# Fitting an antibody to the charged and aromatic face of RelE

Flexible positive charges, aromatic rings and exposed backbone share one patch of the addiction module toxin RelE from the Patescibacteria group. An antibody has to cover the rings while compensating the polar groups for the water it displaces. Every structure and outcome here is computed, and none has been checked by experiment.

The target sequence: MKLKIHYHRSNSGRNVISDYINLLDKKIQYEIYSFLKRFENDFHFRQYPHCKKITKDVFEIRIKIKDSYRILYGFIYNGAVVFLHIFKKKTNKIPKKDLKLAINRLKSYEQ

The starting antibody Fv: VH: QVQLQESGPGLVAPSQSLSITCTVSGFSLTIYYVNWVRQPPGKGLEWLGMISNSGSTYYNSALKSRLSISKDNSKSQVFLKMNSLHTDDTARYYCARGALGFGFYWGQGTTLTVSS VL: DIVLTQSPASLSASVGETVTITCRASGNINGYLAWYQQKQGKSPQLLVYSAYNLEDGVPSRFSGSGSGTQYSLKINSLQPEDFGSYYCQHPNDNLVTFGGGTKLEIK

Co-folded model of the target and the binder:
Amino acid sequence: MKLKIHYHRSNSGRNVISDYINLLDKKIQYEIYSFLKRFENDFHFRQYPHCKKITKDVFEIRIKIKDSYRILYGFIYNGAVVFLHIFKKKTNKIPKKDLKLAINRLKSYEQ
Amino acid sequence: QVQLQESGPGLVAPSQSLSITCTVSGFSLTIYYVNWVRQPPGKGLEWLGMISNSGSTYYNSALKSRLSISKDNSKSQVFLKMNSLHTDDTARYYCARGALGFGFYWGQGTTLTVSS
Amino acid sequence: DIVLTQSPASLSASVGETVTITCRASGNINGYLAWYQQKQGKSPQLLVYSAYNLEDGVPSRFSGSGSGTQYSLKINSLQPEDFGSYYCQHPNDNLVTFGGGTKLEIK
């Protein structure tokens, strides 16, 4: 069953996920979007090891192509999935600034 | 295939109570929320309330004192009760699945007429 | 609680015209807004979710836009089947809000 996903938008209305992806090489763009299509349509891709809880409220999607990409996501309003931030993972830990950004974006839905 | 079907009394006298049953198929009430919405003739949509997957209920504050929503997960049924009916409660009543994501999937609705 | 103010309440247009319907939220809803079409005597049908995304099977002449508190549904090159009523919707954790509706009539 297809999962509908809400993409976080900046104050100017830009999709923060697609803006990042669209700056990458076209082959990498295709591979990330293909993974996201499988994520939407196949429950297997919504479970460990493809997804992991990072904090109480923030989760990660693991996208391994040549490089390791992460999408940080959470849940809003009646359990809807929101994609909050995407970045290239260079170390074993999620950088504090990337996690803080995702947490702050998620909090913007609380009011 | 997701389906919702409302079943109600059709005609009810003022001051009486309404009971409507929403029977669902193609999805589990242990996963999805169900919403109730009404539409008076020629007018817009008015959200009445919802019941969560865990059984928590939420109501339109203007109608909360008259509404009760419950469900039976094993029978795939959701129930709307409304007390102290007025002629203004004449409307088509819908149940709708709230997705975990977005978008309602609506039943056909059932018409309630409140008249002497 | 979020209130949605939809405008215009009604409008008349001819086949082939382009129309825009607006929905203003009383607070920031971060693009979490849906649009529904309702034809006379029928249940509402989802057109757009998350303000921008067309539901499967919806013609590309429909588009959603906006941010913050201001959102719009645009219908390019109106077809006979597009006449009916349109509603915006914002759900949150404990409340679902609909706009007042826009009735789109053939001129």
């Amino acid at each position: 069953m297809k999962l509908k996903i809400h993409y976080h938008r900046s104050n100017s209305g830009r999709n923060v996920i697609s803006d990042y992806i669209n700056l990458l090489d076209k082959k990498i763009q295709y591979e990330i979007y293909s993974f996201l299509k499988r994520f939407e349509n196949d429950f297997h891709f919504r479970q460990y090891p493809h997804c992991k809880k990072i904090t109480k409220d923030v989760f990660e999607i693991r996208i391994k192509i040549k490089d390791s990409y992460r999408i940080l996501y959470g849940f809003i309003y009646n359990g809807a999935v929101v994609f909050l931030h995407i970045f290239k993972k260079k170390t074993n830990k999620i950088p504090k600034k990337d996690l803080k950004l995702a947490i702050n974006r998620l909090k913007s839905y609380e009011q | 295939q997701v389906q919702l079907q409302e079943s109600g009394p059709g005609l009810v006298a003022p001051s009486q109570s309404l009971s409507i049953t929403c029977t669902v198929s193609g999805f589990s009430l242990t996963i999805y929320y169900v919403n109730w919405v009404r539409q008076p003739p020629g007018k817009g949509l008015e959200w009445l309330g919802m019941i969560s997957n865990s059984g928590s209920t939420y109501y339109n504050s203007a109608l909360k004192s008259r509404l009760s929503i419950s469900k039976d997960n094993s029978k795939s049924q959701v129930f709307l009760k409304m007390n102290s009916l007025h002629t203004d409660d004449t409307a088509r009543y819908y149940c709708a699945r709230g997705a975990l994501g977005f978008g309602f999937y609506w039943g056909q609705g059932t018409t309630l007429t409140v008249s002497s | 609680d979020i209130v949605l103010t939809q405008s215009p309440a009604s409008l008349s247009a001819s086949v082939g015209e382009t129309v825009t319907i607006t929905c203003r939220a009383s607070g920031n809803i971060n693009g979490y807004l849906a649009w529904y079409q309702q034809k006379q005597g029928k249940s509402p049908q989802l057109l757009v979710y998350s303000a921008y995304n067309l539901e499967d099977g919806v013609p590309s002449r429909f588009s959603g836009s906006g941010s913050g508190t201001q959102y719009s549904l645009k219908i390019n090159s109106l077809q006979p089947e597009d006449f009916g009523s349109y509603y915006c919707q914002h759900p949150n954790d404990n409340l679902v809000t609909f706009g007042g509706g826009t009735k789109l009539e053939i001129k």

Numbering is sequential along each chain. Each mutant is compared with the parent, the best design so far.

## 1. What does light-chain Tyr49Phe + His90Leu + Asn92Arg do?

Framework Tyr49 rests against target Lys4. In CDR-L3, His90 and Asn92 contact target Tyr77, and Asn92's backbone hydrogen-bonds to target Asn78. Predicted binding is sharply reduced. No reliable pose emerges, so the responsible change is unclear.

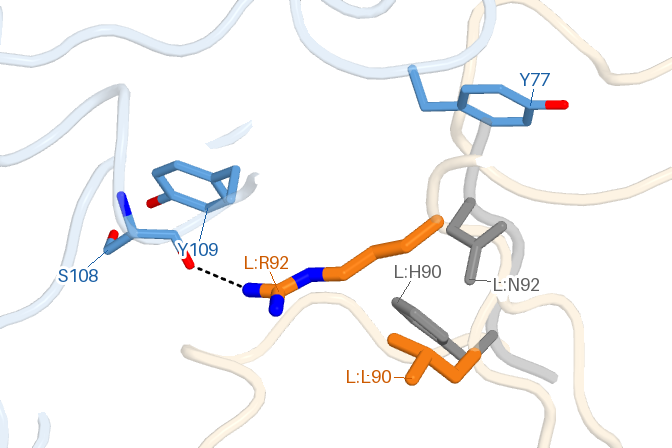
Light-chain Asn92Arg + His90Leu near target Tyr77, Ser108 and Tyr109, with old side chains gray, new ones orange and target residues blue. These views use one predicted model apiece and draw its polar contacts as dashes; a bond that most other predictions lack is treated as absent in the text.

## 2. How does heavy-chain Phe102Tyr fare?

Phe102 in CDR-H3 lies against target Lys4. The mutant is predicted to bind far more weakly and cannot be placed confidently. The added hydroxyl may be costly to bury.

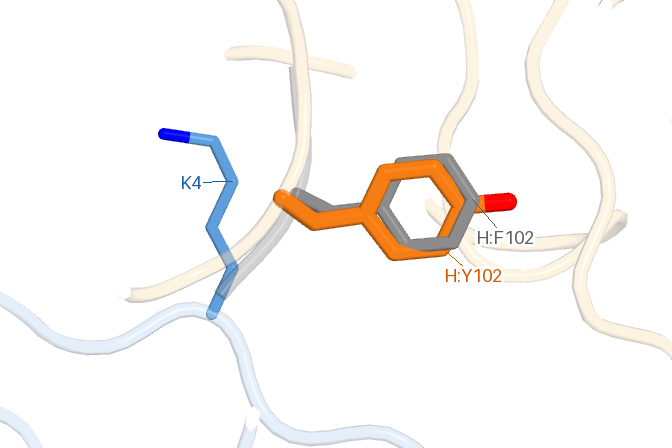
Heavy-chain Phe102Tyr beside target Lys4.

## 3. What about heavy-chain Gly101Leu + light-chain Tyr32Phe + Tyr52Phe?

Heavy-chain Gly101 grazes target Ala80. Light-chain Tyr32 (CDR-L1) covers target His6, Ile76, Tyr77 and Ala80, while Tyr52 (CDR-L2) meets target Arg9. The combination is expected to reduce affinity greatly. Without a dependable pose, added bulk and lost hydroxyls both remain suspects.

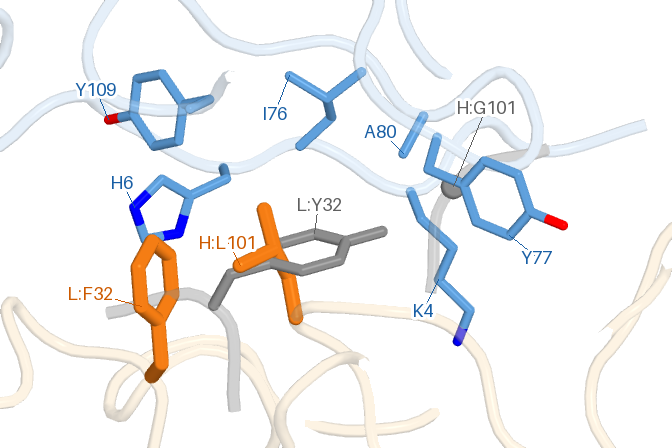
Light-chain Tyr32Phe + heavy-chain Gly101Leu among target His6, Ile76, Tyr77 and Ala80.

## 4. What follows from heavy-chain Ala99Ile + light-chain Asp93Ser?

Ala99 (CDR-H3) brushes target Asn78, and Asp93 (CDR-L3) touches target Tyr77 and hydrogen-bonds to its backbone. This mutant is far inferior by the score. Its placement is uncertain, but isoleucine could crowd the loop, or serine fall short of that backbone.

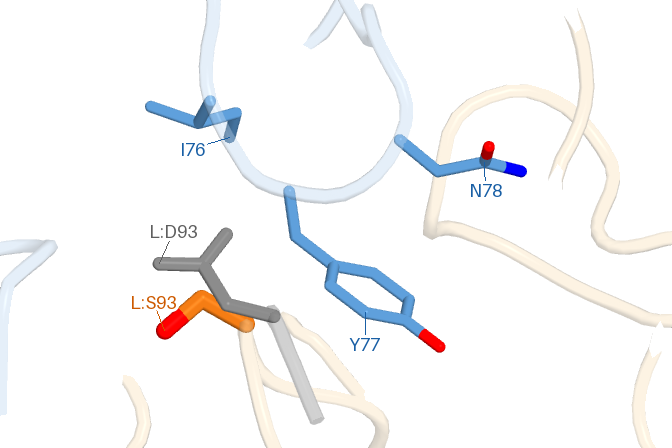
Light-chain Asp93Ser beside target Ile76, Tyr77 and Asn78.

## 5. How does light-chain His90Tyr compare?

His90 in CDR-L3 leans on target Tyr77. Predicted binding is greatly reduced, with no convincing pose. The larger ring may not fit the space histidine occupies.

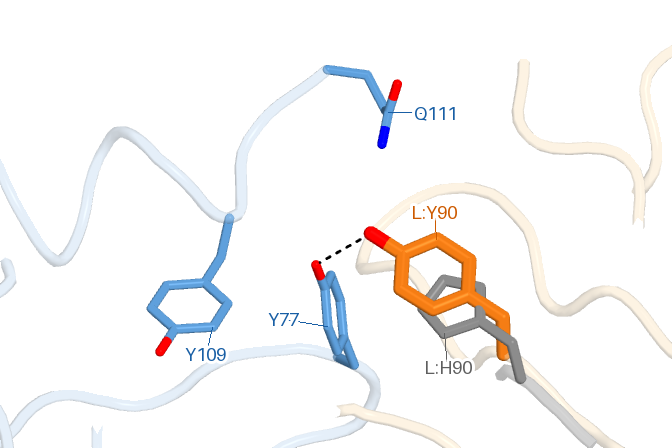
Light-chain His90Tyr near target Tyr77, Tyr109 and Gln111.

## 6. What does light-chain Gly31Ser do?

Gly31 in CDR-L1 only skims target His6. The mutant is predicted to bind more tightly and becomes the parent. Serine lightly touches target His6 and Arg9. Such faint contacts explain little, though replacing flexible glycine may steady the loop.

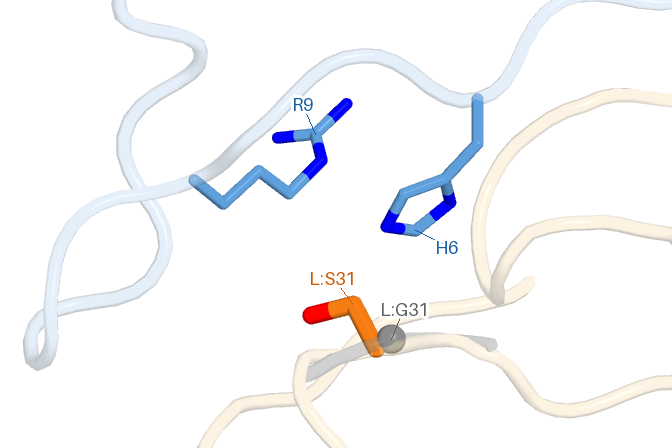
Light-chain Gly31Ser beside target His6 and Arg9.

## 7. How does light-chain Ser50Ala + Tyr52Thr fare?

In CDR-L2, Ser50 hydrogen-bonds to target His6 and Tyr52 lies against target Arg9. The pair is expected to reduce affinity steeply. No trustworthy pose results, plausibly because both a hydrogen-bonding hydroxyl and a broad ring disappear.

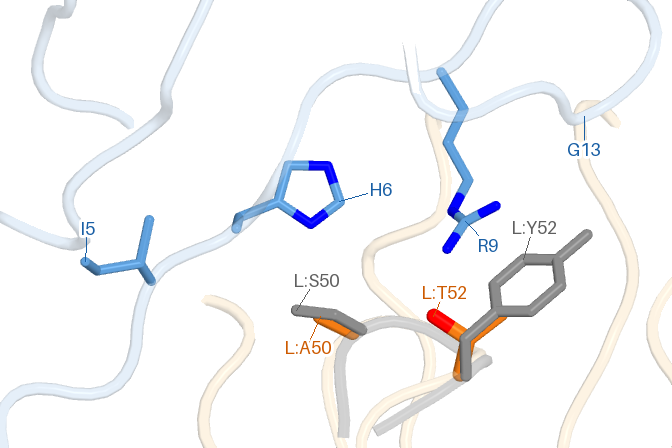
Light-chain Ser50Ala + Tyr52Thr overlaid on the parent's pose, near target His6 and Arg9.

## 8. What about light-chain Glu55Thr + Pro91Leu?

Glu55 (CDR-L2) forms a salt bridge with target Lys4, and Pro91 (CDR-L3) grazes target Tyr77. By the score, the mutant is far inferior. Its pose is unresolved, and losing either the charge or proline's rigidity could be responsible.

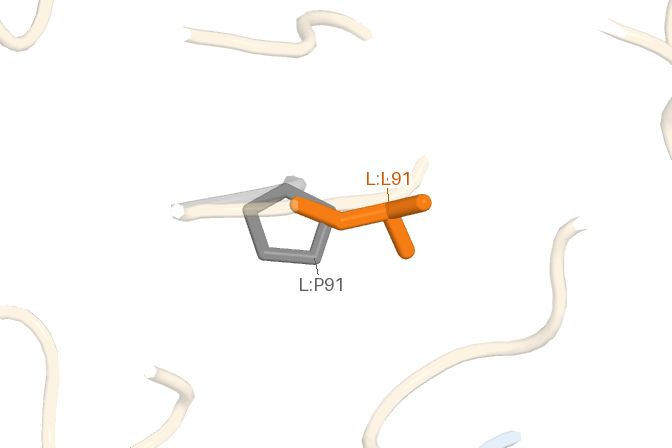
Light-chain Pro91Leu overlaid on the parent's pose, with no target residue near enough to draw.

## 9. What follows from heavy-chain Ala99Pro + Tyr105Ser + light-chain Tyr49Trp?

In the parent's CDR-H3, Ala99 and Tyr105 just brush target Asn78 and Lys4, respectively. Light-chain Tyr49 rests on that lysine. Predicted binding is improved, and all three changes carry forward.

Tryptophan keeps the lysine contact, while neither new heavy-chain residue steadily touches the target. A broader ring may cover lysine's hydrocarbon stem better, and proline may stiffen the loop, but their contributions cannot be separated.

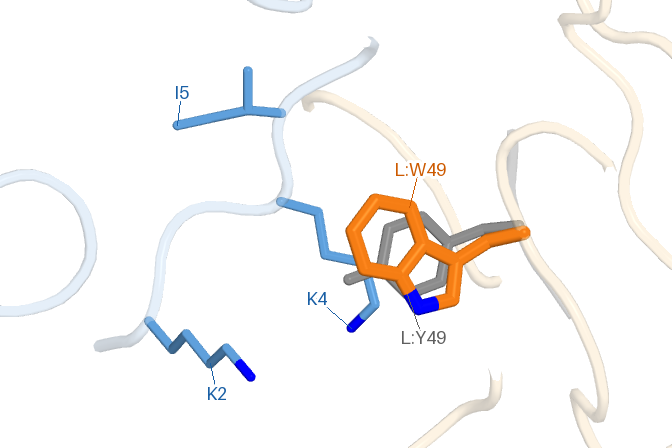
Light-chain Tyr49Trp near target Lys2, Lys4 and Ile5.

## 10. How does heavy-chain Leu100Phe + light-chain Asn30Tyr + Ser31Pro compare?

Leu100 (CDR-H3) skims target Asn78. In CDR-L1, Asn30 hydrogen-bonds through its backbone to target His6, bonds to target Ser108's backbone and contacts target Tyr109, while Ser31 grazes target His6 and Arg9. The mutant is predicted to bind much more weakly. It lacks a reliable pose, and distortion of CDR-L1 by proline is one possible cause.

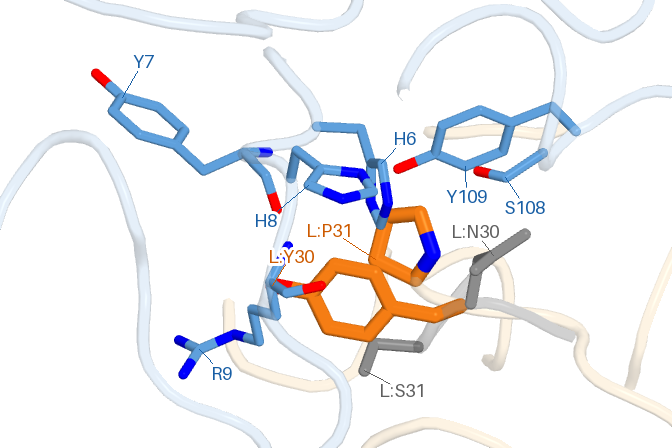
Light-chain Asn30Tyr + Ser31Pro overlaid on the parent's pose, near target His6, Arg9, Ser108 and Tyr109.

## 11. What does light-chain Tyr52Glu do?

Tyr52's ring lies against target Arg9. The change is expected to reduce affinity markedly. Glutamate keeps that contact and adds a salt bridge, but light-chain Asp56 loses its bridge to target Lys2, and light-chain Ser67 its hydrogen bond to target Asn11's backbone. The new charge pair apparently cannot replace the way tyrosine seats this region.

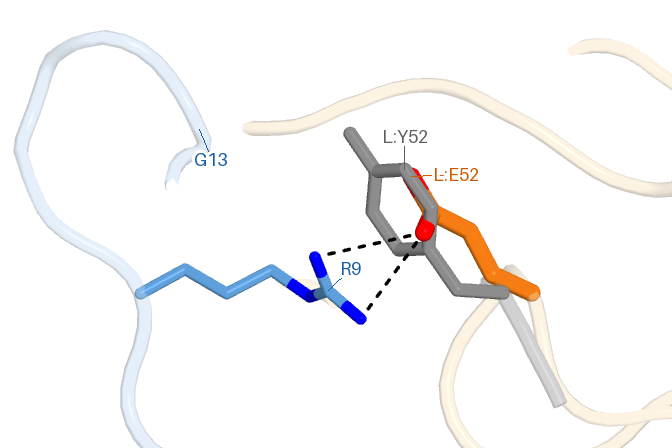
Light-chain Tyr52Glu beside target Arg9 and Gly13.

## 12. How does light-chain Tyr32Arg fare?

Tyr32 spans target His6, Ile76, Tyr77 and Ala80. Predicted binding is severely reduced. Arginine contacts target Tyr77 and Tyr109, and heavy-chain Phe102 picks up target His6 and Ala80, but light-chain His90 and Asn92 lose their packing against target Tyr77. A flexible, charged side chain probably suits this partly hydrophobic patch poorly.

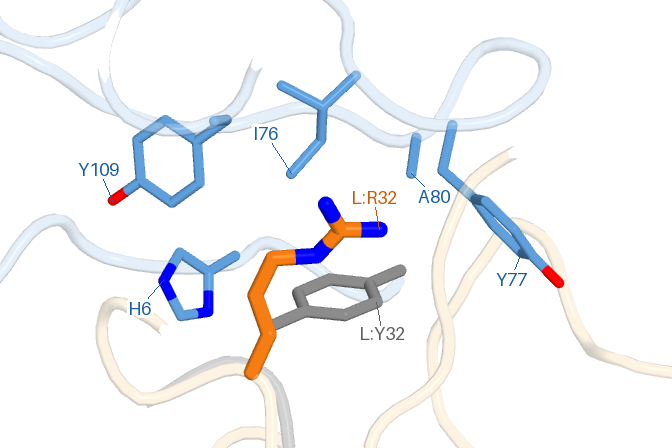
Light-chain Tyr32Arg among target His6, Ile76, Tyr77, Ala80 and Tyr109.

## 13. What about light-chain Asn30Trp + Tyr32Ile?

Asn30 engages target His6, Ser108 and Tyr109, and Tyr32 covers the patch just described. Predicted binding is essentially unchanged, so the parent stays.

Tryptophan preserves the hydrogen bonds and spreads over target His8, Asn11, Ser108 and Tyr109. Isoleucine meets target His6, Tyr77 and Tyr109. Heavy-chain Phe102 gains target His6 and Ala80, while light-chain His90 leaves target Tyr77. Gains and losses may cancel.

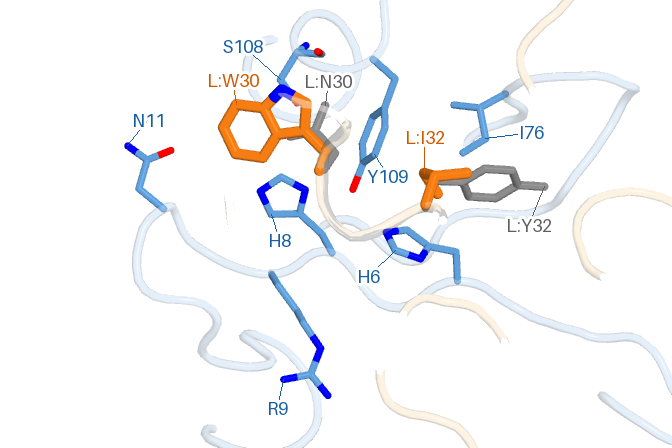
Light-chain Asn30Trp + Tyr32Ile near target His6, His8, Asn11, Ser108 and Tyr109.

## 14. What follows from heavy-chain Gly101Asp + light-chain Trp49Tyr + Asp93Asn?

Gly101 brushes target Ala80, and Trp49 covers target Lys4. In this parent, Asp93 contacts target Tyr77 and hydrogen-bonds with target Asn78. The mutant is inferior by the score.

The new aspartate finds no steady partner, and tyrosine still meets target Lys4, joined by heavy-chain Phe102. Asparagine keeps the packing and the bond to target Asn78's backbone, but loses the bond from its own backbone. That loss or the smaller ring could contribute.

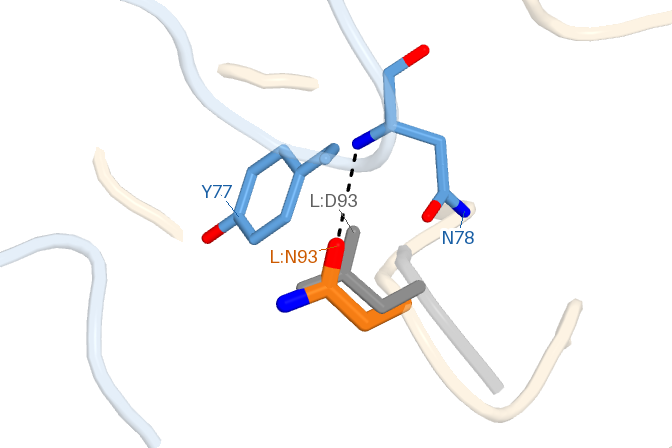
Light-chain Asp93Asn beside target Tyr77 and Asn78.

## 15. How does heavy-chain Gly98Ala + Leu100Ala compare?

In CDR-H3, Gly98 has no lasting target contact and Leu100 grazes target Asn78. The pair is expected to enhance affinity and is kept. Heavy-chain Ala100 settles against target Gly79, while Ala98 stays out of contact and light-chain Asp56 loses its bridge to target Lys2. A shorter side chain may allow a closer approach, or replacing glycine may firm up the loop.

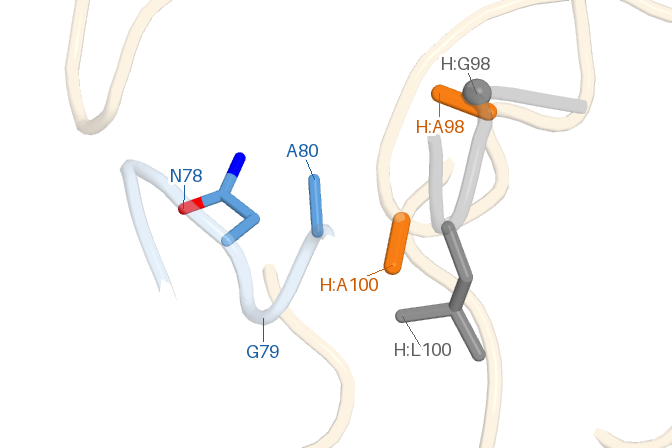
Heavy-chain Gly98Ala + Leu100Ala near target Asn78, Gly79 and Ala80.

## 16. What does light-chain Ser31Asn + Glu55Gly + Pro91Ala do?

Ser31 skims target His6 and Arg9, Glu55 pairs with target Lys4, and Pro91 brushes target Tyr77. The mutant is predicted to bind far more weakly and has no dependable pose. Like mutant 8, it removes both the glutamate and the proline, suggesting that at least one matters.

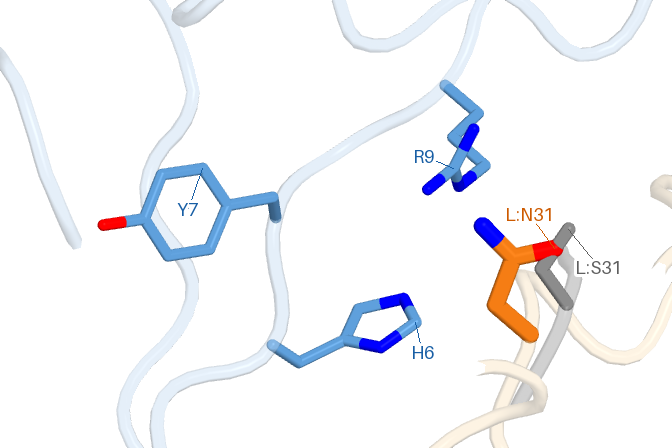
Light-chain Ser31Asn overlaid on the parent's pose, near target His6, Tyr7 and Arg9.

## 17. How does light-chain Asn28Ile + Tyr32Phe + Trp49Gly fare?

Asn28 (CDR-L1) grazes target Gln111, Tyr32 contacts target His6, Ile76 and Tyr77, and Trp49 covers target Lys4. Predicted binding is greatly reduced. Phenylalanine keeps its partners and adds target Ala80, and light-chain Asp56 regains target Lys2, but neither isoleucine nor glycine holds a contact. Uncovering target Lys4 is a likely cause, though not tested alone.

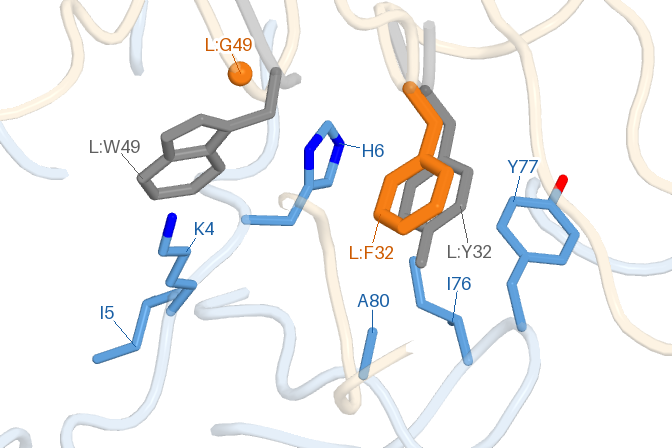
Light-chain Tyr32Phe + Trp49Gly near target Lys4, His6, Ile76, Tyr77 and Ala80.

## 18. What about heavy-chain Phe102Glu?

Phe102 now only brushes target Lys4. The change is expected to reduce affinity. Glutamate touches the lysine just as faintly, without a salt bridge, so it may shed water for little return.

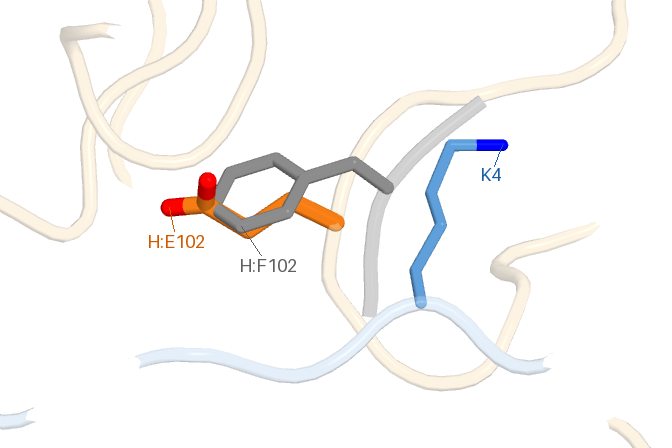
Heavy-chain Phe102Glu beside target Lys4.

## What does this target want?

The best design is mutant 15, far superior to the start by the score and with a confidently modelled interface. It carries heavy-chain Gly98Ala + Ala99Pro + Leu100Ala + Tyr105Ser and light-chain Gly31Ser + Tyr49Trp.

Its sequence: VH: QVQLQESGPGLVAPSQSLSITCTVSGFSLTIYYVNWVRQPPGKGLEWLGMISNSGSTYYNSALKSRLSISKDNSKSQVFLKMNSLHTDDTARYYCARAPAGFGFSWGQGTTLTVSS VL: DIVLTQSPASLSASVGETVTITCRASGNINSYLAWYQQKQGKSPQLLVWSAYNLEDGVPSRFSGSGSGTQYSLKINSLQPEDFGSYYCQHPNDNLVTFGGGTKLEIK

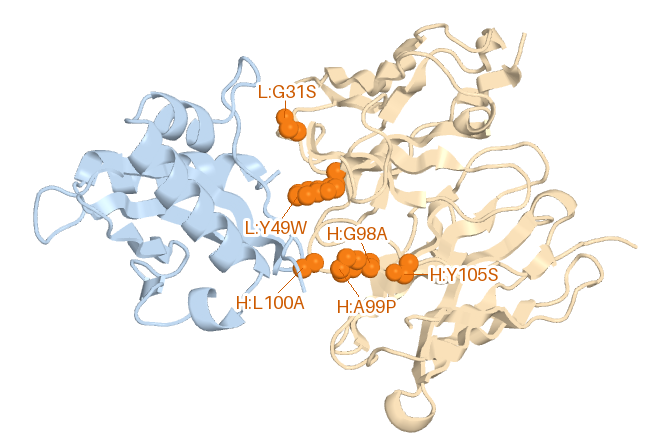
The whole final complex, with the target pale blue, the binder pale orange and side chains that differ from the start as orange spheres.

The predictions favor an interface carried mainly by the light chain. Rings lie against the long cationic side chains: light-chain Trp49 on target Lys4, which also pairs with light-chain Glu55, and light-chain Tyr52 on target Arg9. Light-chain Tyr32, His90, Asn92 and Asp93 surround target Tyr77 with rings and polar groups. Light-chain Asn30, Ser50, Ser67 and Asp93 supply hydrogen bonds, and serine is preferred to glycine at light-chain position 31.

On the heavy chain, the predictions favor Tyr33 against target Asn78, a small Ala100 against target Gly79, and phenylalanine over tyrosine or glutamate at position 102. They disfavor trading interface rings for charges, even beside an opposite charge, enlarging light-chain His90 to tyrosine, and removing light-chain Glu55 and Pro91 together.